Student: The target is a DUF4252 domain-containing protein from Bacteroidota.

Target sequence: MKTHIYLTLIYLNIFFNLNAQTGIAGNEQYNSYEQCIYIDNLAQKLTPDIFVSLYYSKLKTSDFKTSQVIDTIHQKREVHTYTKKAKDGYLFVNKSIMDKIRGLDYDLDKLKVSYVYNNKAVTTKEDVMRIIKLRKKHTQIFKILQDKQPGVITVYIFDK

Starting binder sequence: MVIKLDHKELLEFLKKYGGKEEFKSIPEALEVIFEYLKDKNIEYKKIKVEEDGGKFKVEIYLKN

Co-folded model of the target and the binder:
Amino acid sequence: MKTHIYLTLIYLNIFFNLNAQTGIAGNEQYNSYEQCIYIDNLAQKLTPDIFVSLYYSKLKTSDFKTSQVIDTIHQKREVHTYTKKAKDGYLFVNKSIMDKIRGLDYDLDKLKVSYVYNNKAVTTKEDVMRIIKLRKKHTQIFKILQDKQPGVITVYIFDK
Amino acid sequence: MVIKLDHKELLEFLKKYGGKEEFKSIPEALEVIFEYLKDKNIEYKKIKVEEDGGKFKVEIYLKN
Repeated sequence: MKTHIYLTLIYLNIFFNLNAQTGIAGNEQYNSYEQCIYIDNLAQKLTPDIFVSLYYSKLKTSDFKTSQVIDTIHQKREVHTYTKKAKDGYLFVNKSIMDKIRGLDYDLDKLKVSYVYNNKAVTTKEDVMRIIKLRKKHTQIFKILQDKQPGVITVYIFDK
Repeated sequence: MVIKLDHKELLEFLKKYGGKEEFKSIPEALEVIFEYLKDKNIEYKKIKVEEDGGKFKVEIYLKN
């Protein structure tokens, strides 16, 4: 219940800035575009609950920047949030996950990412921050696997 | 071609073409940009607006 409330508050704040202040509402052709919402390059629906509760729910507006992209070629409205503590390795890993799943038929509403760093799953705030602060030059993605059971995409990350 | 406006350039543009001295949101900035591009019959493929600490930047990717 508390994790759901924090997710709702953060996502409402991001959505509120884009939906309630709708400069796009005066241009109806873009209202039909697919809206894609990304946080640090990962689709927001895929964000693990532990990352929401220990990192994302605690951010202030000064801790992130946002952008909106109107893409007429692909008919998409993209909303991107980039948190200022996130380093290029974390962004690279998240982009790689999105690239992996783009060609597959997933129900994103039922899917979550699980990060495994040097064979250790994320269970503490220190683990979360280690993933957030990954540097691309020191980060190797070993594999990205979908669990046979619906619900989890696991990314295995090692030090270079 | 890509047109890039930093915060100052974007404010000057919006004041000149939108009659606004400031704006507080990405949708508000986009509305003025869309109206200008439509009025000038300028075709585009992508518009990106970024907000950071109350400062805004715009990139407009033209078809040509």

All structures and binding changes here are computed predictions, not laboratory measurements.

True or false: L30M/Y44Q in the binder strengthens binding.

Tutor: False; predicted binding gets weaker, so the starting design remains the incumbent, our best so far. Binder L30 grazes target Q68 and I70, whereas M30 finds no steady partner. In a binder loop, Q44 keeps the tyrosine's hydrogen bonds to target Y30 and T72 but loses its packing against T72. Either substitution could be responsible.

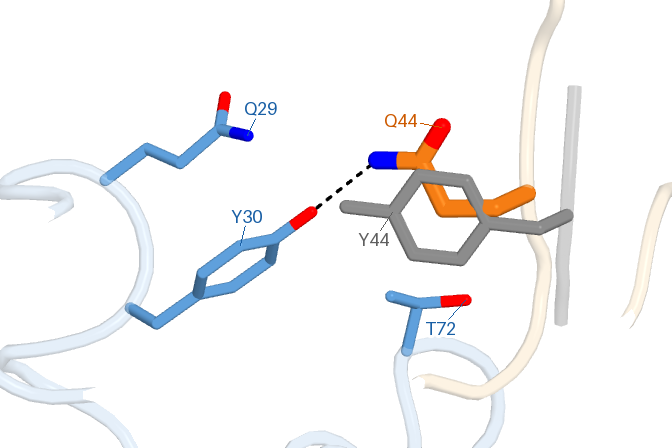
Binder Y44Q near target Y30 and T72, with the old side chain gray, the new one orange and target residues blue. Dashes in these pictures mark polar contacts in a single prediction; the discussion ignores those that don't recur across predictions.

Student: Is the E21P/E31H/F34T design worse at binding than the incumbent?

Tutor: No, it's predicted to be better, and becomes the incumbent. On the binder's second helix, E31 only brushes target G23, while H31 rests against target I24 and hydrogen-bonds to the backbone of A25. Binder T34 trades phenylalanine's packing against target Y30 and I70 for a hydrogen bond to N27. Binder loop position 21 has no steady contact either way. Histidine's fit against the target loop may help, but it isn't tested alone.

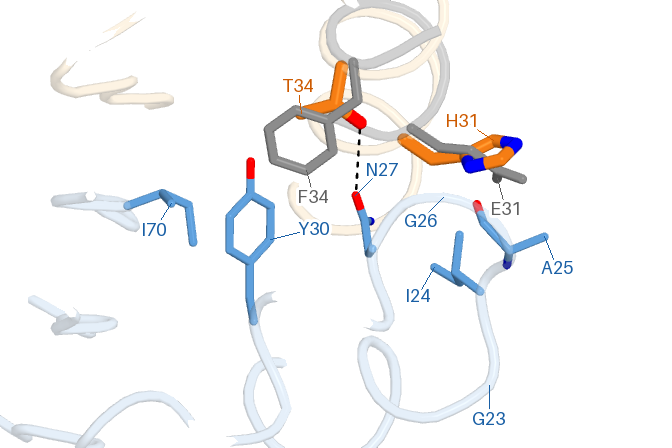
Binder E31H/F34T beside target I24, A25, N27, Y30 and I70.

Student: Would E50D/D52E bind less well than the incumbent?

Tutor: Yes, far less well in the prediction. On the binder's second strand, E50 lies against target K65 and S67 and forms a salt bridge with K65; D50 only hydrogen-bonds to S67. Binder E52 still touches target K65 but loses the aspartate's salt bridge to K84. The charges are unchanged, which suggests that side-chain length matters in meeting these lysines.

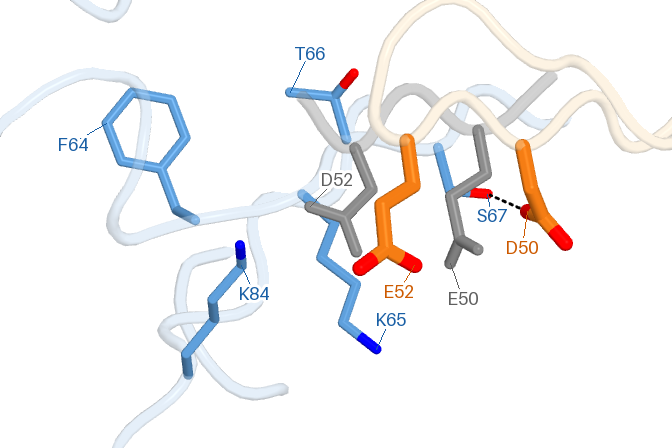
Binder E50D/D52E with target K65, S67 and K84.

Student: Does I26T/E51N/D52L bind more tightly than the incumbent?

Tutor: No, it's expected to bind much less tightly. In the incumbent, binder I26 nestles against target T66, S67 and Q68, binder E51 pairs backbones with target T66, and binder D52 bridges to target K84. The substitutions shrink a hydrophobic side chain and remove negative charges, but the design can't be placed reliably, so its contacts are unknown.

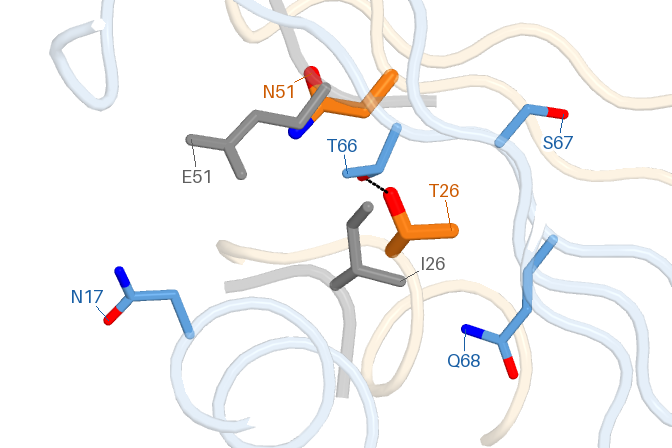
Binder I26T/E51N near target T66, S67 and Q68.

Student: Which direction does binding move with L11E/P27E?

Tutor: Downward, by prediction. Binder P27, in the second helix, sits against target F16, A20 and Q21. E27 keeps Q21 and hydrogen-bonds to target N27 and Q68, perhaps a poor exchange for nonpolar packing. Position 11, in the binder's first helix, has no steady target contact before or after, though a charge there could disturb the fold.

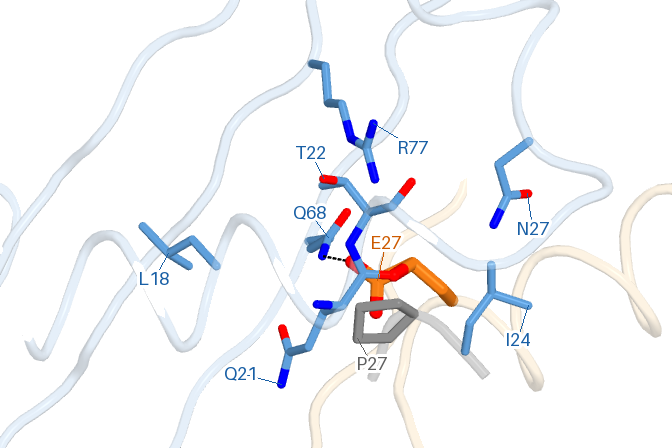
Binder P27E among target Q21, N27 and Q68.

Student: True or false: L30N/E50Y strengthens binding.

Tutor: False; computed binding gets far weaker. The incumbent's L30 leans on target Q68 and I70, and its E50 pairs with target K65. Asparagine makes the first site polar, and tyrosine removes the second's charge. No dependable bound arrangement emerges, and this pair alone can't separate their effects.

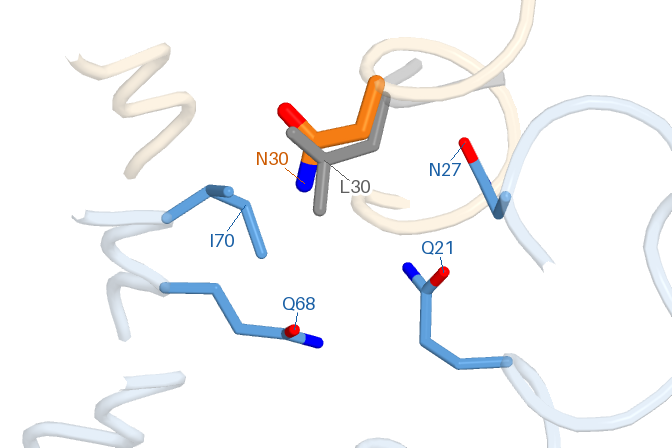
Binder L30N, laid onto the earlier design's pose, near target Q68 and I70.

Student: Is L30A worse at binding than the incumbent?

Tutor: Yes, it's predicted to be worse. Binder A30 only skims target N27 and Q68, losing leucine's closer fit against Q68 and I70. A methyl group is probably too short to reach from the binder helix to the target strand.

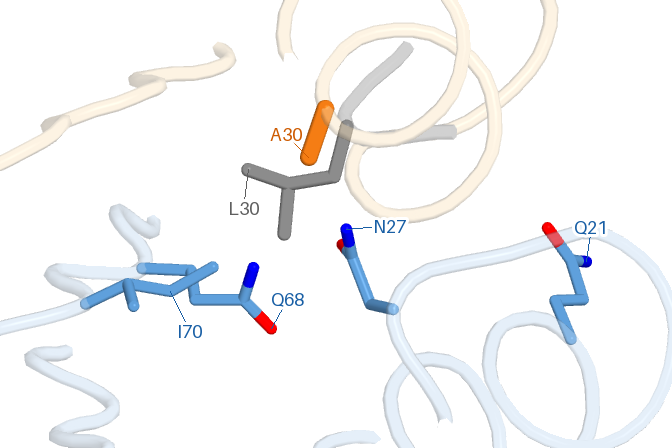
Binder L30A facing target N27, Q68 and I70.

Student: Would E50Y alone bind less well than the incumbent?

Tutor: Yes, far less well, as modelled. It is therefore damaging even without L30N. Its placement is too uncertain to read new contacts, but a neutral ring cannot replace the salt bridge to target K65. Together with the design containing E50D, this suggests the position needs both charge and reach.

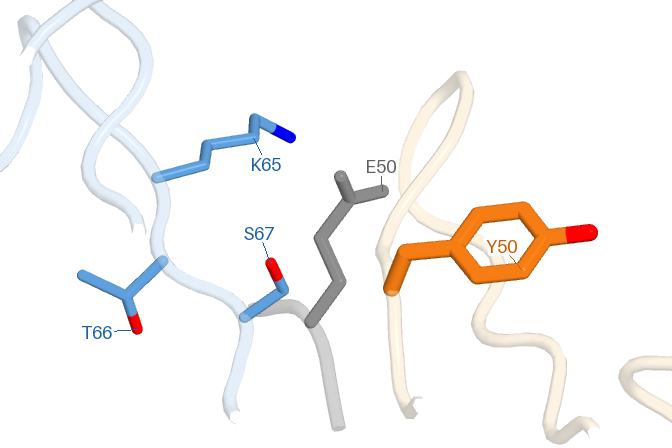
Binder E50Y beside target K65, T66 and S67.

Student: Does E51T/D52K bind more tightly than the incumbent?

Tutor: No, predicted binding is much weaker. Binder E51 holds target T66 through its backbone, which threonine could in principle also do. D52K puts a positive charge where the aspartate meets target K65 and K84. Repulsion is plausible, but there is no trustworthy complex to inspect, and E51T may contribute.

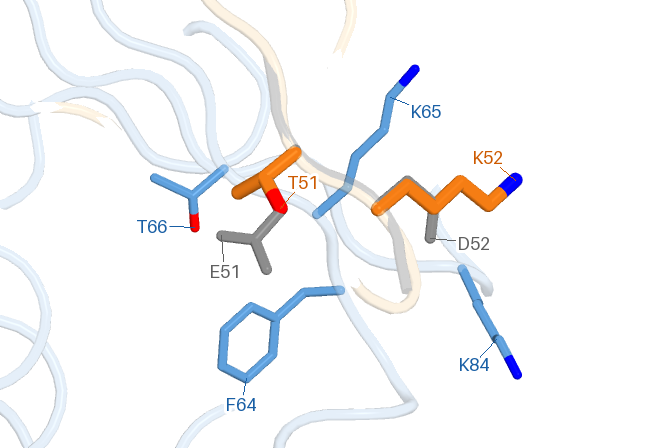
Binder E51T/D52K near target K65, T66 and K84.

Student: Which direction does binding move with K48N?

Tutor: Nowhere; the prediction stays about flat, and the incumbent stands. On the binder's second strand, lysine and asparagine both touch target V69, so lysine's charge appears dispensable there.

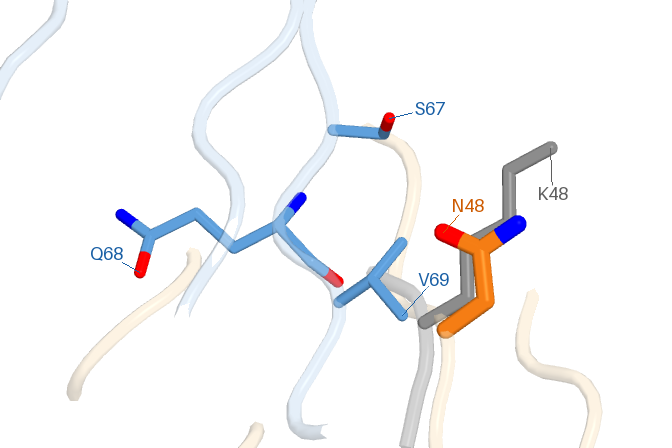
Binder K48N alongside target S67, Q68 and V69.

Student: True or false: P27E/K45L strengthens binding.

Tutor: False; modelled binding gets weaker. Binder L45 preserves lysine's backbone bonds to target T72 and its contact with I73. Binder E27 touches target I24 and hydrogen-bonds to N27 and Q68, but gives up proline's fit against F16, A20 and Q21. Binder H31 also shifts from target I24 to G26. Both designs with P27E fall behind, which casts suspicion on it without isolating it.

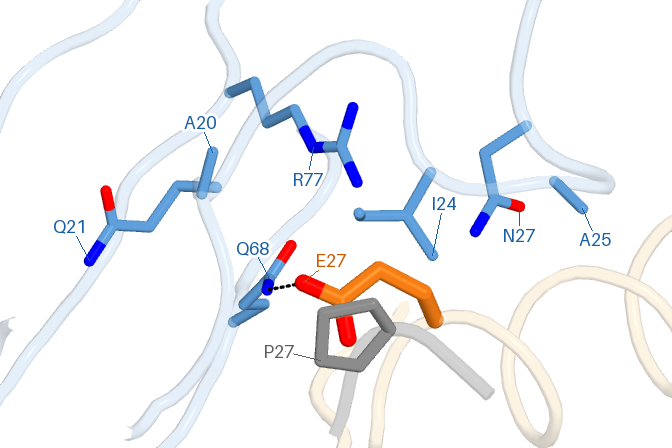
Binder P27E with target A20, Q21, I24, N27 and Q68.

Student: Is F13L/K48Y worse at binding than the incumbent?

Tutor: No, it's computed to be better, and both substitutions carry forward. Binder Y48 lies against target S67, where lysine meets V69. Position 13, in the binder's first helix, has no steady target contact with either residue. Elsewhere, binder E28 gains target I24, while binder L30 and K46 lose target Q68 and D71, respectively. Tyrosine generally suits strands, but these contacts don't clearly explain the gain.

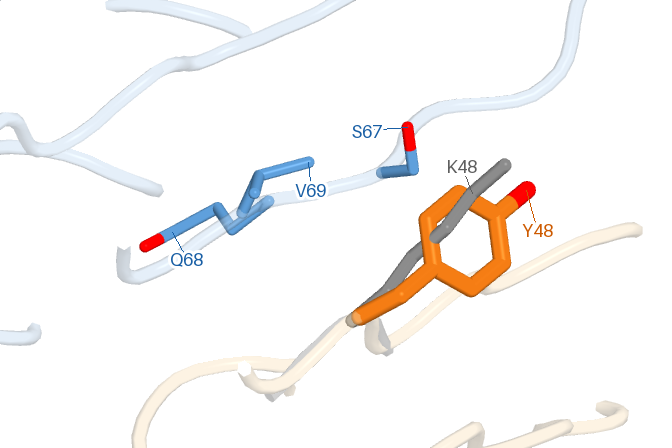
Binder K48Y across from target S67, Q68 and V69.

Student: Would T34F bind less well than this incumbent?

Tutor: No, it's predicted to bind better, and takes over. In the incumbent it replaces, binder T34 touches only target Y30. The restored phenylalanine spreads across target G26, N27, Y30 and I70, apparently filling the space between helix and strand. Binder I26 gains a backbone hydrogen bond to target N17 and binder P27 reaches target I24, though binder Y44 loses its bond to target T72.

This suggests that E21P/E31H/F34T comes out ahead despite F34T: a favorable combination can hide an unfavorable substitution.

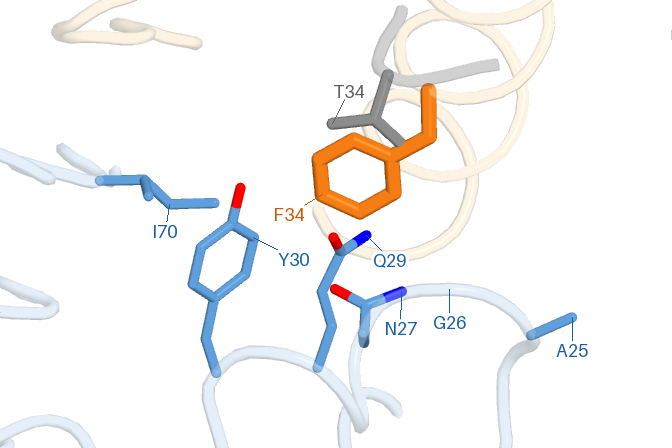
Binder T34F among target G26, N27, Y30 and I70.

Student: Does S25F/K46R bind more tightly than the incumbent?

Tutor: No, about as tightly in the prediction, so neither substitution is kept. In a binder loop, F25 extends serine's contact with target F16 to N17 and A20. Binder R46 meets target V69 just as lysine does. Extra contact evidently need not raise predicted affinity.

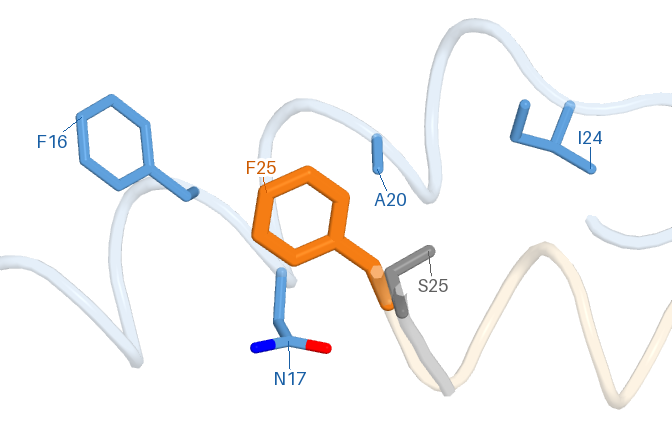
Binder S25F next to target F16, N17 and A20.

Student: Which direction does binding move with F34I?

Tutor: Downward, as computed. Binder I34 keeps target Y30 but loses G26, N27 and I70. Binder P27 and E28 also lose target I24, and binder I26 loses its bond to target N17. Binder L30 regains target Q68 and binder Y44 its bond to target T72, apparently without compensating. Hydrophobicity alone seems insufficient; the ring's size and shape probably matter.

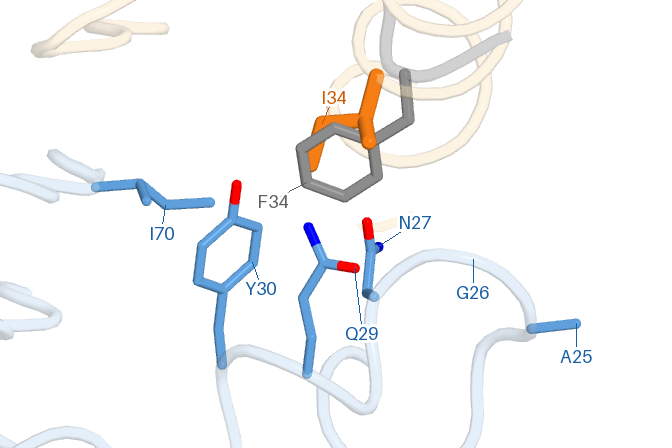
Binder F34I near target G26, N27, Y30 and I70.

Student: True or false: E28N/F34Q/E50D strengthens binding.

Tutor: False; expected binding gets far weaker. The design alters binder E28, which touches target I24, removes the ring beside target Y30 and I70, and shortens the acid paired with target K65. Its position on the target is unresolved. Earlier designs make F34Q and E50D plausible causes, but their shares are unknown.

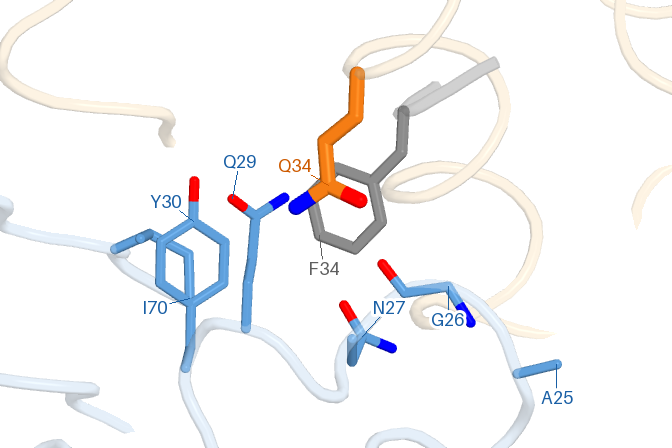
Binder F34Q with target G26, N27, Y30 and I70.

Student: Which design ranks highest overall?

Tutor: The one carrying F13L/E21P/E31H/K48Y, with F34 as in the start. Its predicted binding is far better than the starting design's, and its interface is modelled with confidence.

Its sequence: MVIKLDHKELLELLKKYGGKPEFKSIPEALHVIFEYLKDKNIEYKKIYVEEDGGKFKVEIYLKN

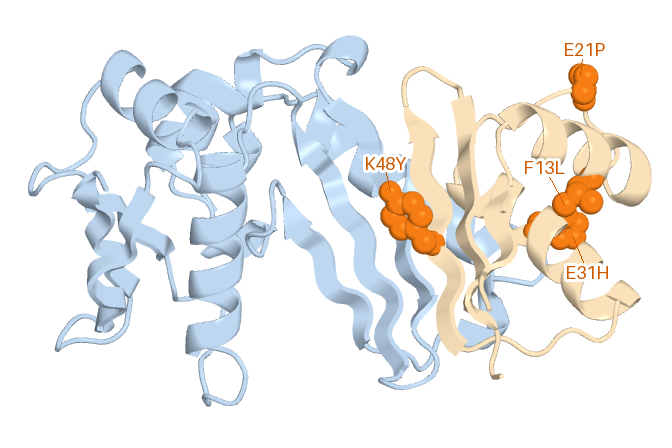
The whole final complex, with the target pale blue, the binder pale orange and side chains that differ from the start as orange spheres.

Student: What does this target want from a binder?

Tutor: The predictions favor a strand paired with the target's own, joining the backbones of binder K45, I47, V49 and E51 to target T72, I70, Q68 and T66. They also favor acids of the appropriate length: glutamate at binder 50 for target K65 and, less directly supported, aspartate at binder 52 for target K84.

On the binder helix, they favor phenylalanine at 34 against target Y30 and I70, and leucine at 30 reaching target I70. Binder I26 and P27 supply nonpolar packing, H31 meets the target loop at I24 and A25, and binder Y44 and Y48 add aromatic contacts, though support for these comes from combined substitutions. Binder positions 25, 46 and 48 appear more tolerant.

The predictions argue against shortening or neutralizing binder E50, trimming L30 to alanine, or removing the F34 ring and, more tentatively, against glutamate at binder 27 or a positive charge at binder 52.